# Side-chain replacements in a nanobody against a Streptomyces DUF4326 protein

The target was a DUF4326 domain-containing protein from Streptomyces, possibly a single domain of it.

Target sequence: MTVVCLKGRRDDPEIKDVVYVGRPMYQGGWHLAGHLLANPFKVGKHGTAEDVVAKYRVWLDQHRDLVARELPRLKGQRLGCWCPEGEPCHARVLAELADAAEVTP

Starting nanobody, numbered sequentially: QVQLVESGGGLVQPGRSLRLSCAASGYISHKYEMAWYRQAPGKQRELVASINSYVVTYYADSVKGRFTISRDNGKNTVYLQMNSLKPEDTAVYYCNVEDLGYWGQGTQVTVSS

None of these binders was made or tested, and all structures and binding effects are computed predictions.

## Step 1: D99H

With D99H in CDR3, computed binding went down. The aspartate had only grazed target P24 and Q27, and the histidine variant could not be placed reliably. Such marginal contacts hardly explained the loss, though removing a negative charge near the target's basic residues may have mattered.

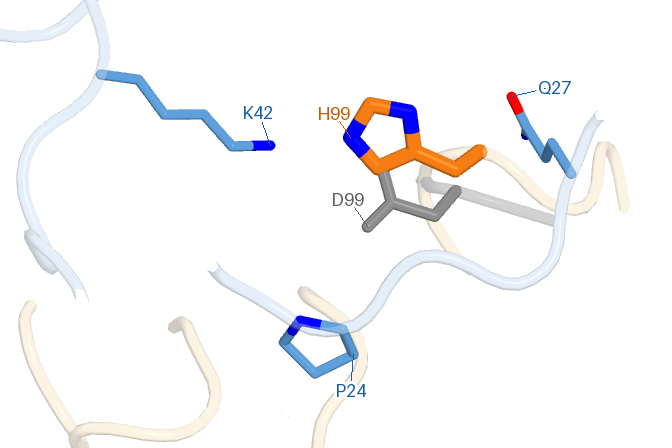
D99H laid onto the earlier pose near target P24, Q27 and K42, with the old side chain gray, the new one orange and target residues blue. Each close-up shows one of several predicted models, with close polar atoms joined by dashes; the text counts only contacts that most of the models share.

## Step 2: K31V/Y54V/V56L

The combination K31V/Y54V/V56L was predicted to be very harmful, leaving no dependable pose. K31 in CDR1 had merely brushed target P24. In CDR2, Y54 had hydrogen-bonded to the backbone of target H35 and lain against A38 and P40, while V56 met target P40, F41 and H46. Valine lacks tyrosine's reach and hydroxyl, making Y54V a plausible but unisolated cause.

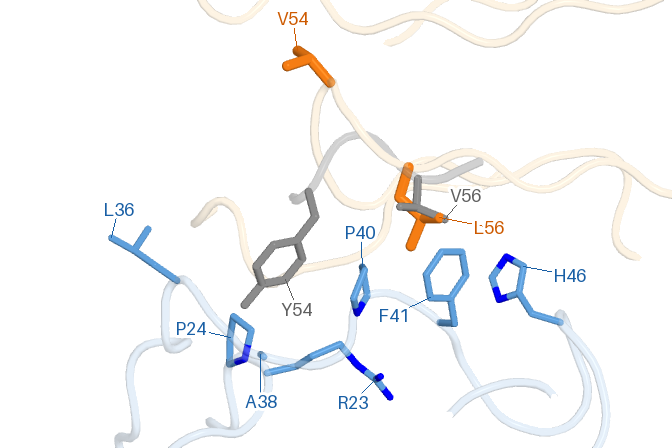
Y54V and V56L laid onto the earlier pose, with target residues including A38, P40, F41 and H46.

## Step 3: D99E

D99E was predicted to be harmless. The longer glutamate kept the charge, settled against target P24 and made a backbone hydrogen bond to Q27. These closer contacts brought no clear gain, so the starting design remained the reference.

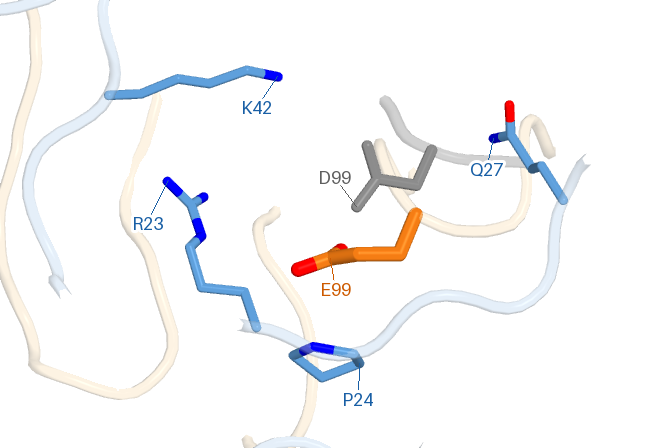
D99E with target R23, P24, Q27 and K42.

## Step 4: K31L/V56I/D99E

Computed binding went up with K31L/V56I/D99E, which became the reference. Unlike the lysine, L31 nestled against target P24, G34, H35 and L36. I56 kept valine's contacts with target P40, F41 and H46, offering that largely nonpolar patch an extra carbon. E99 lay against target P24 and formed a salt bridge with R23, while binder Y54 lost its hydrogen bond to target H35.

Since D99E alone had changed little, the hydrophobic replacements probably contributed, but their shares could not be separated.

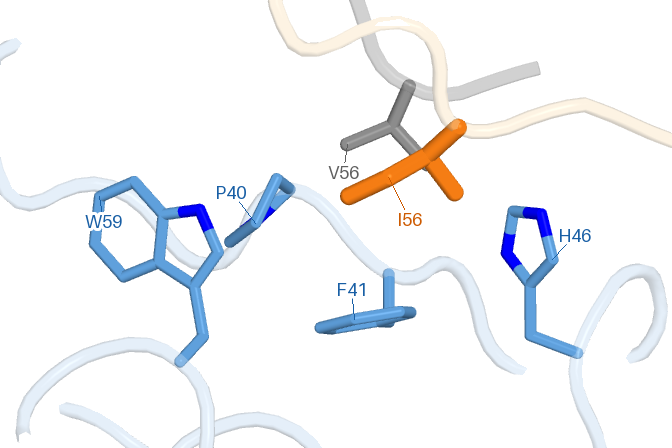
V56I with target P40, F41, H46 and W59.

## Step 5: E98Q

E98Q in CDR3 was predicted to be harmful. The salt bridge to target K45 became a hydrogen bond, and neighboring binder E99 lost its salt bridge to target R23. Glutamine has nearly the shape of glutamate, so the charge itself seemed to matter.

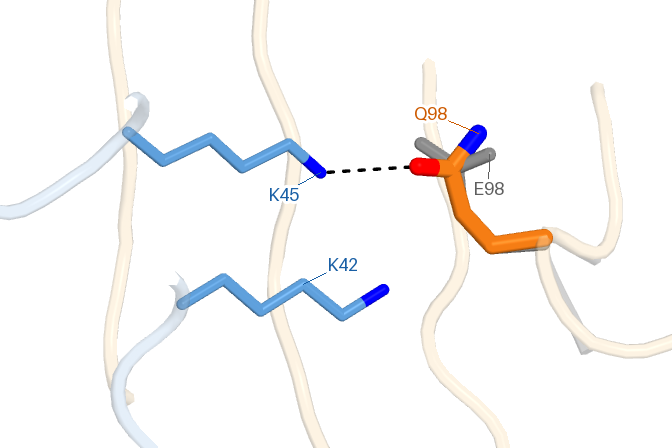
E98Q with target K42 and K45.

## Step 6: L31I/E98D/E99D

Under L31I/E98D/E99D, computed binding went down. I31 kept none of leucine's steady contacts, although binder Y32 now met target R23. D98 rested against target P24 instead of pairing with K45. D99 traded target R23 and P24 for a salt bridge to K42 and a backbone hydrogen bond to Q27. Both acids kept their charge but were shorter, which suggested that reach mattered too.

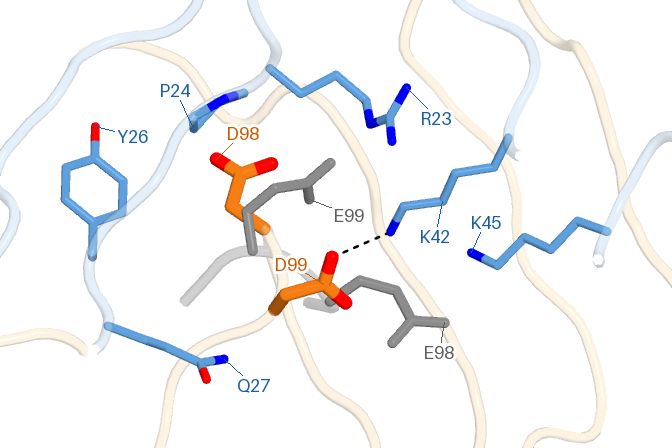
E98D and E99D with target R23, P24, Y26, Q27, K42 and K45.

## Step 7: L31I

On its own, L31I was predicted to be helpful, and it was carried into the reference. Isoleucine again gave up leucine's contacts with target P24, G34, H35 and L36. Elsewhere, binder Y32 gained contact with target R23 and binder E98 gained a backbone hydrogen bond to target Q27, while binder E99 lost its salt bridge to target R23.

The benefit therefore looked indirect, perhaps because the β-branched side chain altered how CDR1 sat. It also pointed to the aspartates as the problem in the previous step.

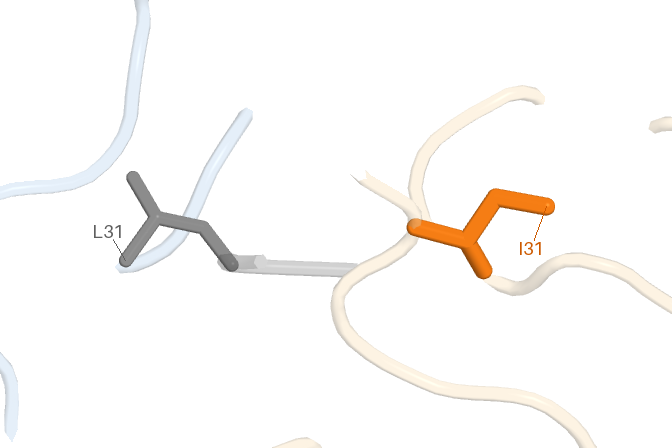
L31I with the old binder laid onto the new pose and no target residue close enough to draw.

## Step 8: S50N/Y54T/Y58K

Computed binding went down sharply with S50N/Y54T/Y58K in CDR2, and no credible pose emerged. In the reference, S50 hydrogen-bonded to target K45 and Y58 lay against it. Y54 now hydrogen-bonded to the backbone of target L36 and touched P40 and the helical W59. Threonine probably could not span that distance, and K58 may have repelled target K45, but no single replacement could be blamed.

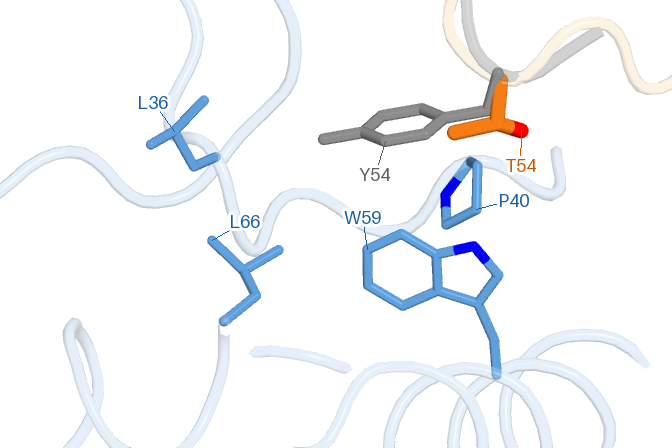
Y54T laid onto the earlier pose, with target L36, P40, W59 and L66.

## Step 9: E99G

E99G was predicted to be harmful. The glutamate had lain against target P24 and made a main-chain hydrogen bond with Y26, whereas glycine only skimmed Y26 and Q27. Binder E33 exchanged its salt bridge to target K42 for one to R23, and binder E98 lost its hydrogen bond to target Q27. Removing the side chain may have loosened CDR3 as well as costing packing and charge.

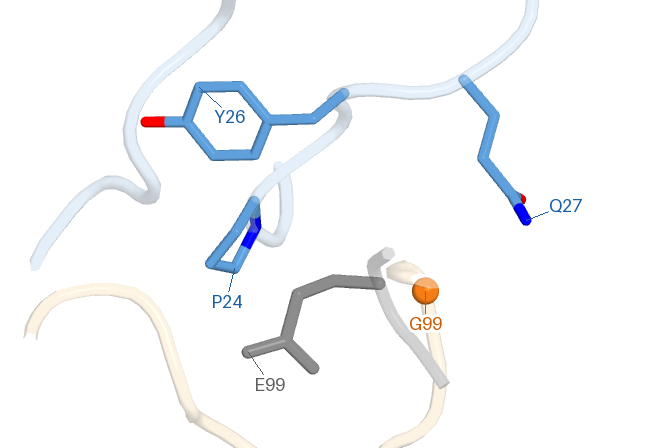
E99G with target P24, Y26 and Q27.

## Step 10: E98D/E99D/G101D

Together, E98D/E99D/G101D sent computed binding far down. D98 lost glutamate's bonds to target Q27 and K45. D99 left target P24 and Y26 for a salt bridge to K42 and a backbone hydrogen bond to Q27. D101 found no stable partner where glycine had grazed target Q27. Extra negative charge apparently could not make up for poorly placed carboxylates.

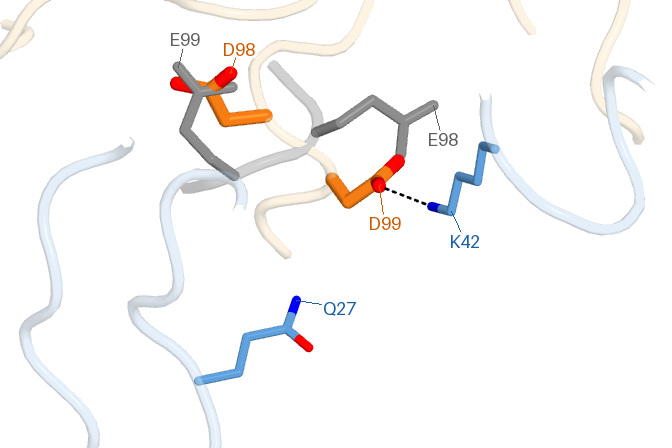
E98D and E99D near target Q27 and K42, with the old binder laid onto the new pose.

## Step 11: E33P

E33P in CDR1 was predicted to be highly harmful, and the binder's placement became uncertain. The glutamate had formed salt bridges with target K42 and K45. Proline removed that charge and also constrains the backbone, so either effect could have been responsible.

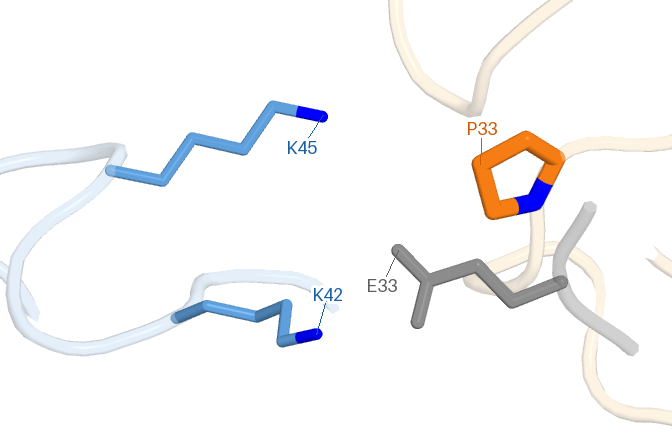
E33P with target K42 and K45.

## Step 12: S50E

Computed binding held about level with S50E, which was not kept. Where serine had hydrogen-bonded to target K45, glutamate lay against it and formed salt bridges with both K42 and K45. However, binder E33 and E98 lost their bridges to target K45, with E98 turning to K42. The new acid seemed to compete for lysines that already had partners.

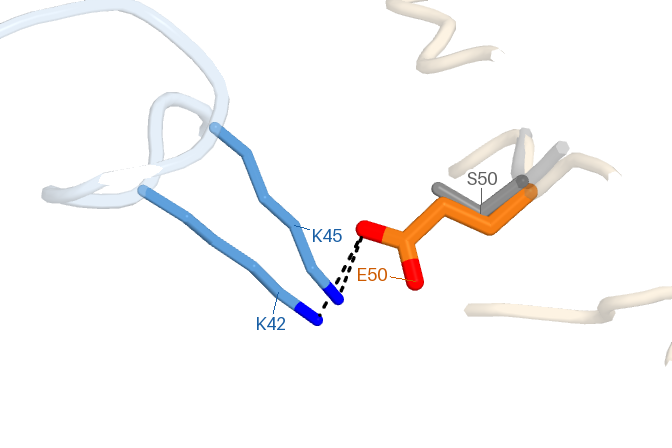
S50E with target K42 and K45.

## Step 13: L100R

With L100R in CDR3, computed binding went up, and the variant became the reference. Both leucine and arginine lay against target Y26, so the contacts did not explain the gain. Arginine can stack its guanidinium group on an aromatic ring and tolerates solvent better than leucine, and either property might have helped.

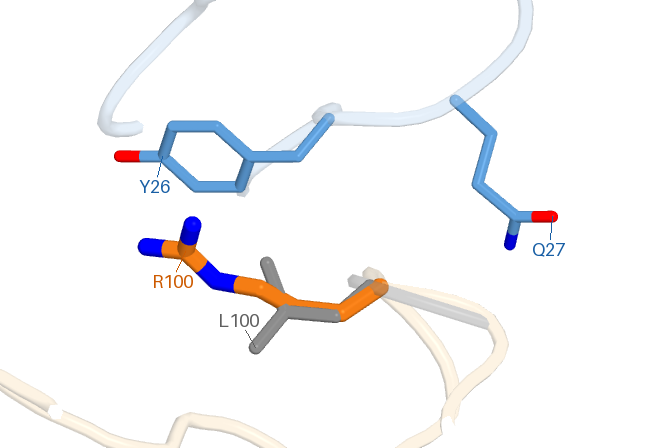
L100R with target Y26 and Q27.

## Step 14: Y58E

Y58E was predicted to be strongly harmful and yielded no trustworthy pose. The tyrosine had rested against target K45. Although glutamate complements a lysine's charge, that lysine already had acidic partners, and it probably needed the broad face of a ring along its aliphatic stem.

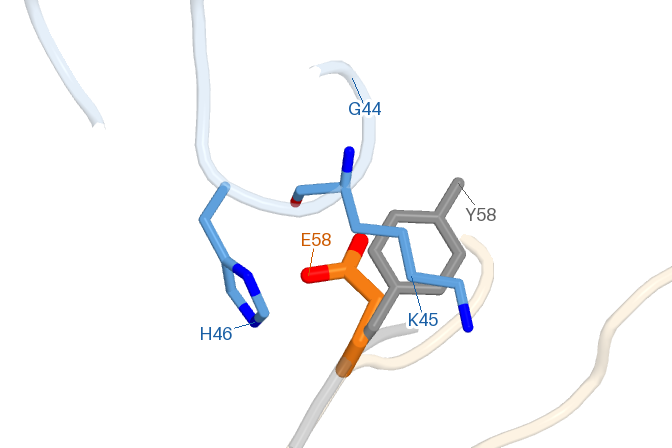
Y58E with target G44, K45 and H46.

## Step 15: Y32H

Computed binding dropped steeply with Y32H in CDR1. Histidine touched target R23 and P24 just as tyrosine had, so the contacts did not account for the loss. The smaller, more polar ring may have been a poorer surface for the arginine and proline.

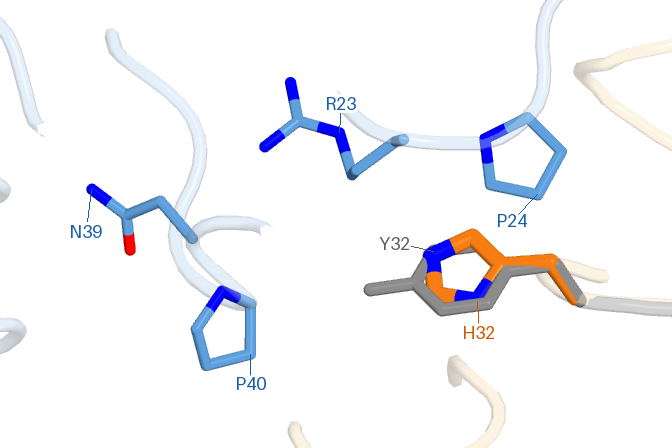
Y32H with target R23, P24, N39 and P40.

## Step 16: S50F/E99D/G101D

For S50F/E99D/G101D, the predicted effect was severely harmful, and the binder adopted a different pose. F50 met target P40 in place of serine's hydrogen bond to K45. D99 left target P24 and Y26 to pair with R23, and D101 paired with target K45, far from glycine's light contact with Q27. Phenylalanine may have been too bulky for the original arrangement, though it was never tried alone.

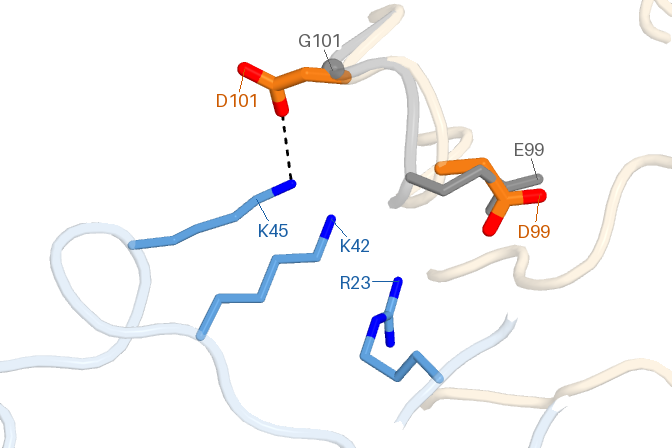
E99D and G101D with target R23, K42 and K45, the old binder laid onto the new pose.

## Step 17: T57I

T57I in CDR2 was predicted to be harmless, and the reference stayed as it was. Both residues hydrogen-bonded to target H46 through their backbone, which probably explained why the side chain made so little difference.

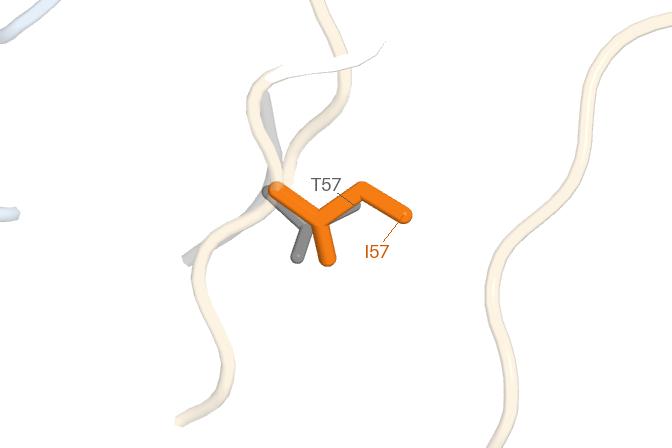
T57I with no target residue close enough to draw.

## Step 18: Y58F

Y58F left computed binding essentially unchanged and was not carried forward. Phenylalanine lay against target K45 as tyrosine had. Taken with Y58E, this suggested that the ring mattered and the hydroxyl was dispensable.

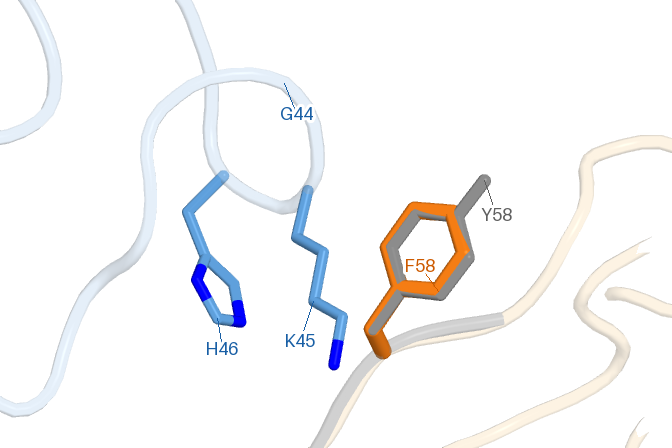
Y58F with target G44, K45 and H46.

## The final design

The best design came from step 13 and differed from the start by K31I/V56I/D99E/L100R. Its computed binding was far above that of the starting nanobody, although the predicted interface was only moderately confident.

Final sequence: QVQLVESGGGLVQPGRSLRLSCAASGYISHIYEMAWYRQAPGKQRELVASINSYVITYYADSVKGRFTISRDNGKNTVYLQMNSLKPEDTAVYYCNVEERGYWGQGTQVTVSS

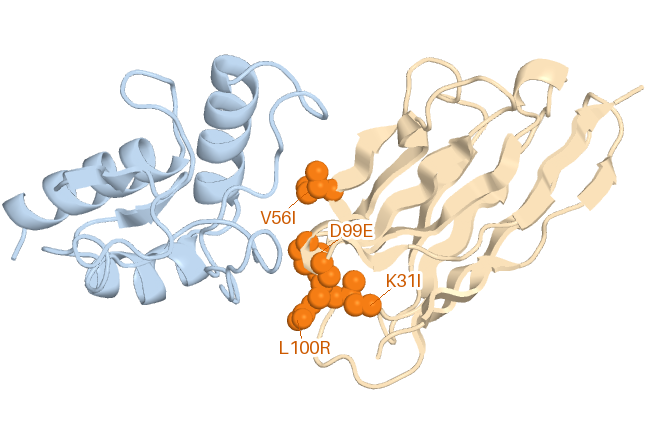
The final complex, with the target pale blue, the binder pale orange and the side chains that differ from the start as orange spheres.

## What the predictions favored

The site consisted mostly of target loops. Around target K42 and K45, the predictions favored glutamates at binder positions 33 and 98, with an aromatic ring at 58. Binder S50 and framework L47 also met target K45, and glutamate at 50 was tolerated without gain.

Around target P40, the favored binder kept Y54, reaching to target L36 and W59, and a branched hydrophobic residue, I56, against target P40, F41 and H46. Binder N52 hydrogen-bonded to the backbone of target P40, while position 57 worked through its own backbone.

Along the target loop from R23 to Q27, the predictions favored binder Y32, E99 and R100, with I31 apparently helping indirectly.

They disfavored proline at binder position 33, histidine at 32 or 99, glycine at 99, glutamate at 58 and a neutral amide at 98. Shortening E98 and E99, shrinking Y54 and adding an acid at 101 also looked risky, though these appeared only in combinations. Against this basic surface, well-placed glutamates and aromatic rings were predicted to serve better than additional negative charge.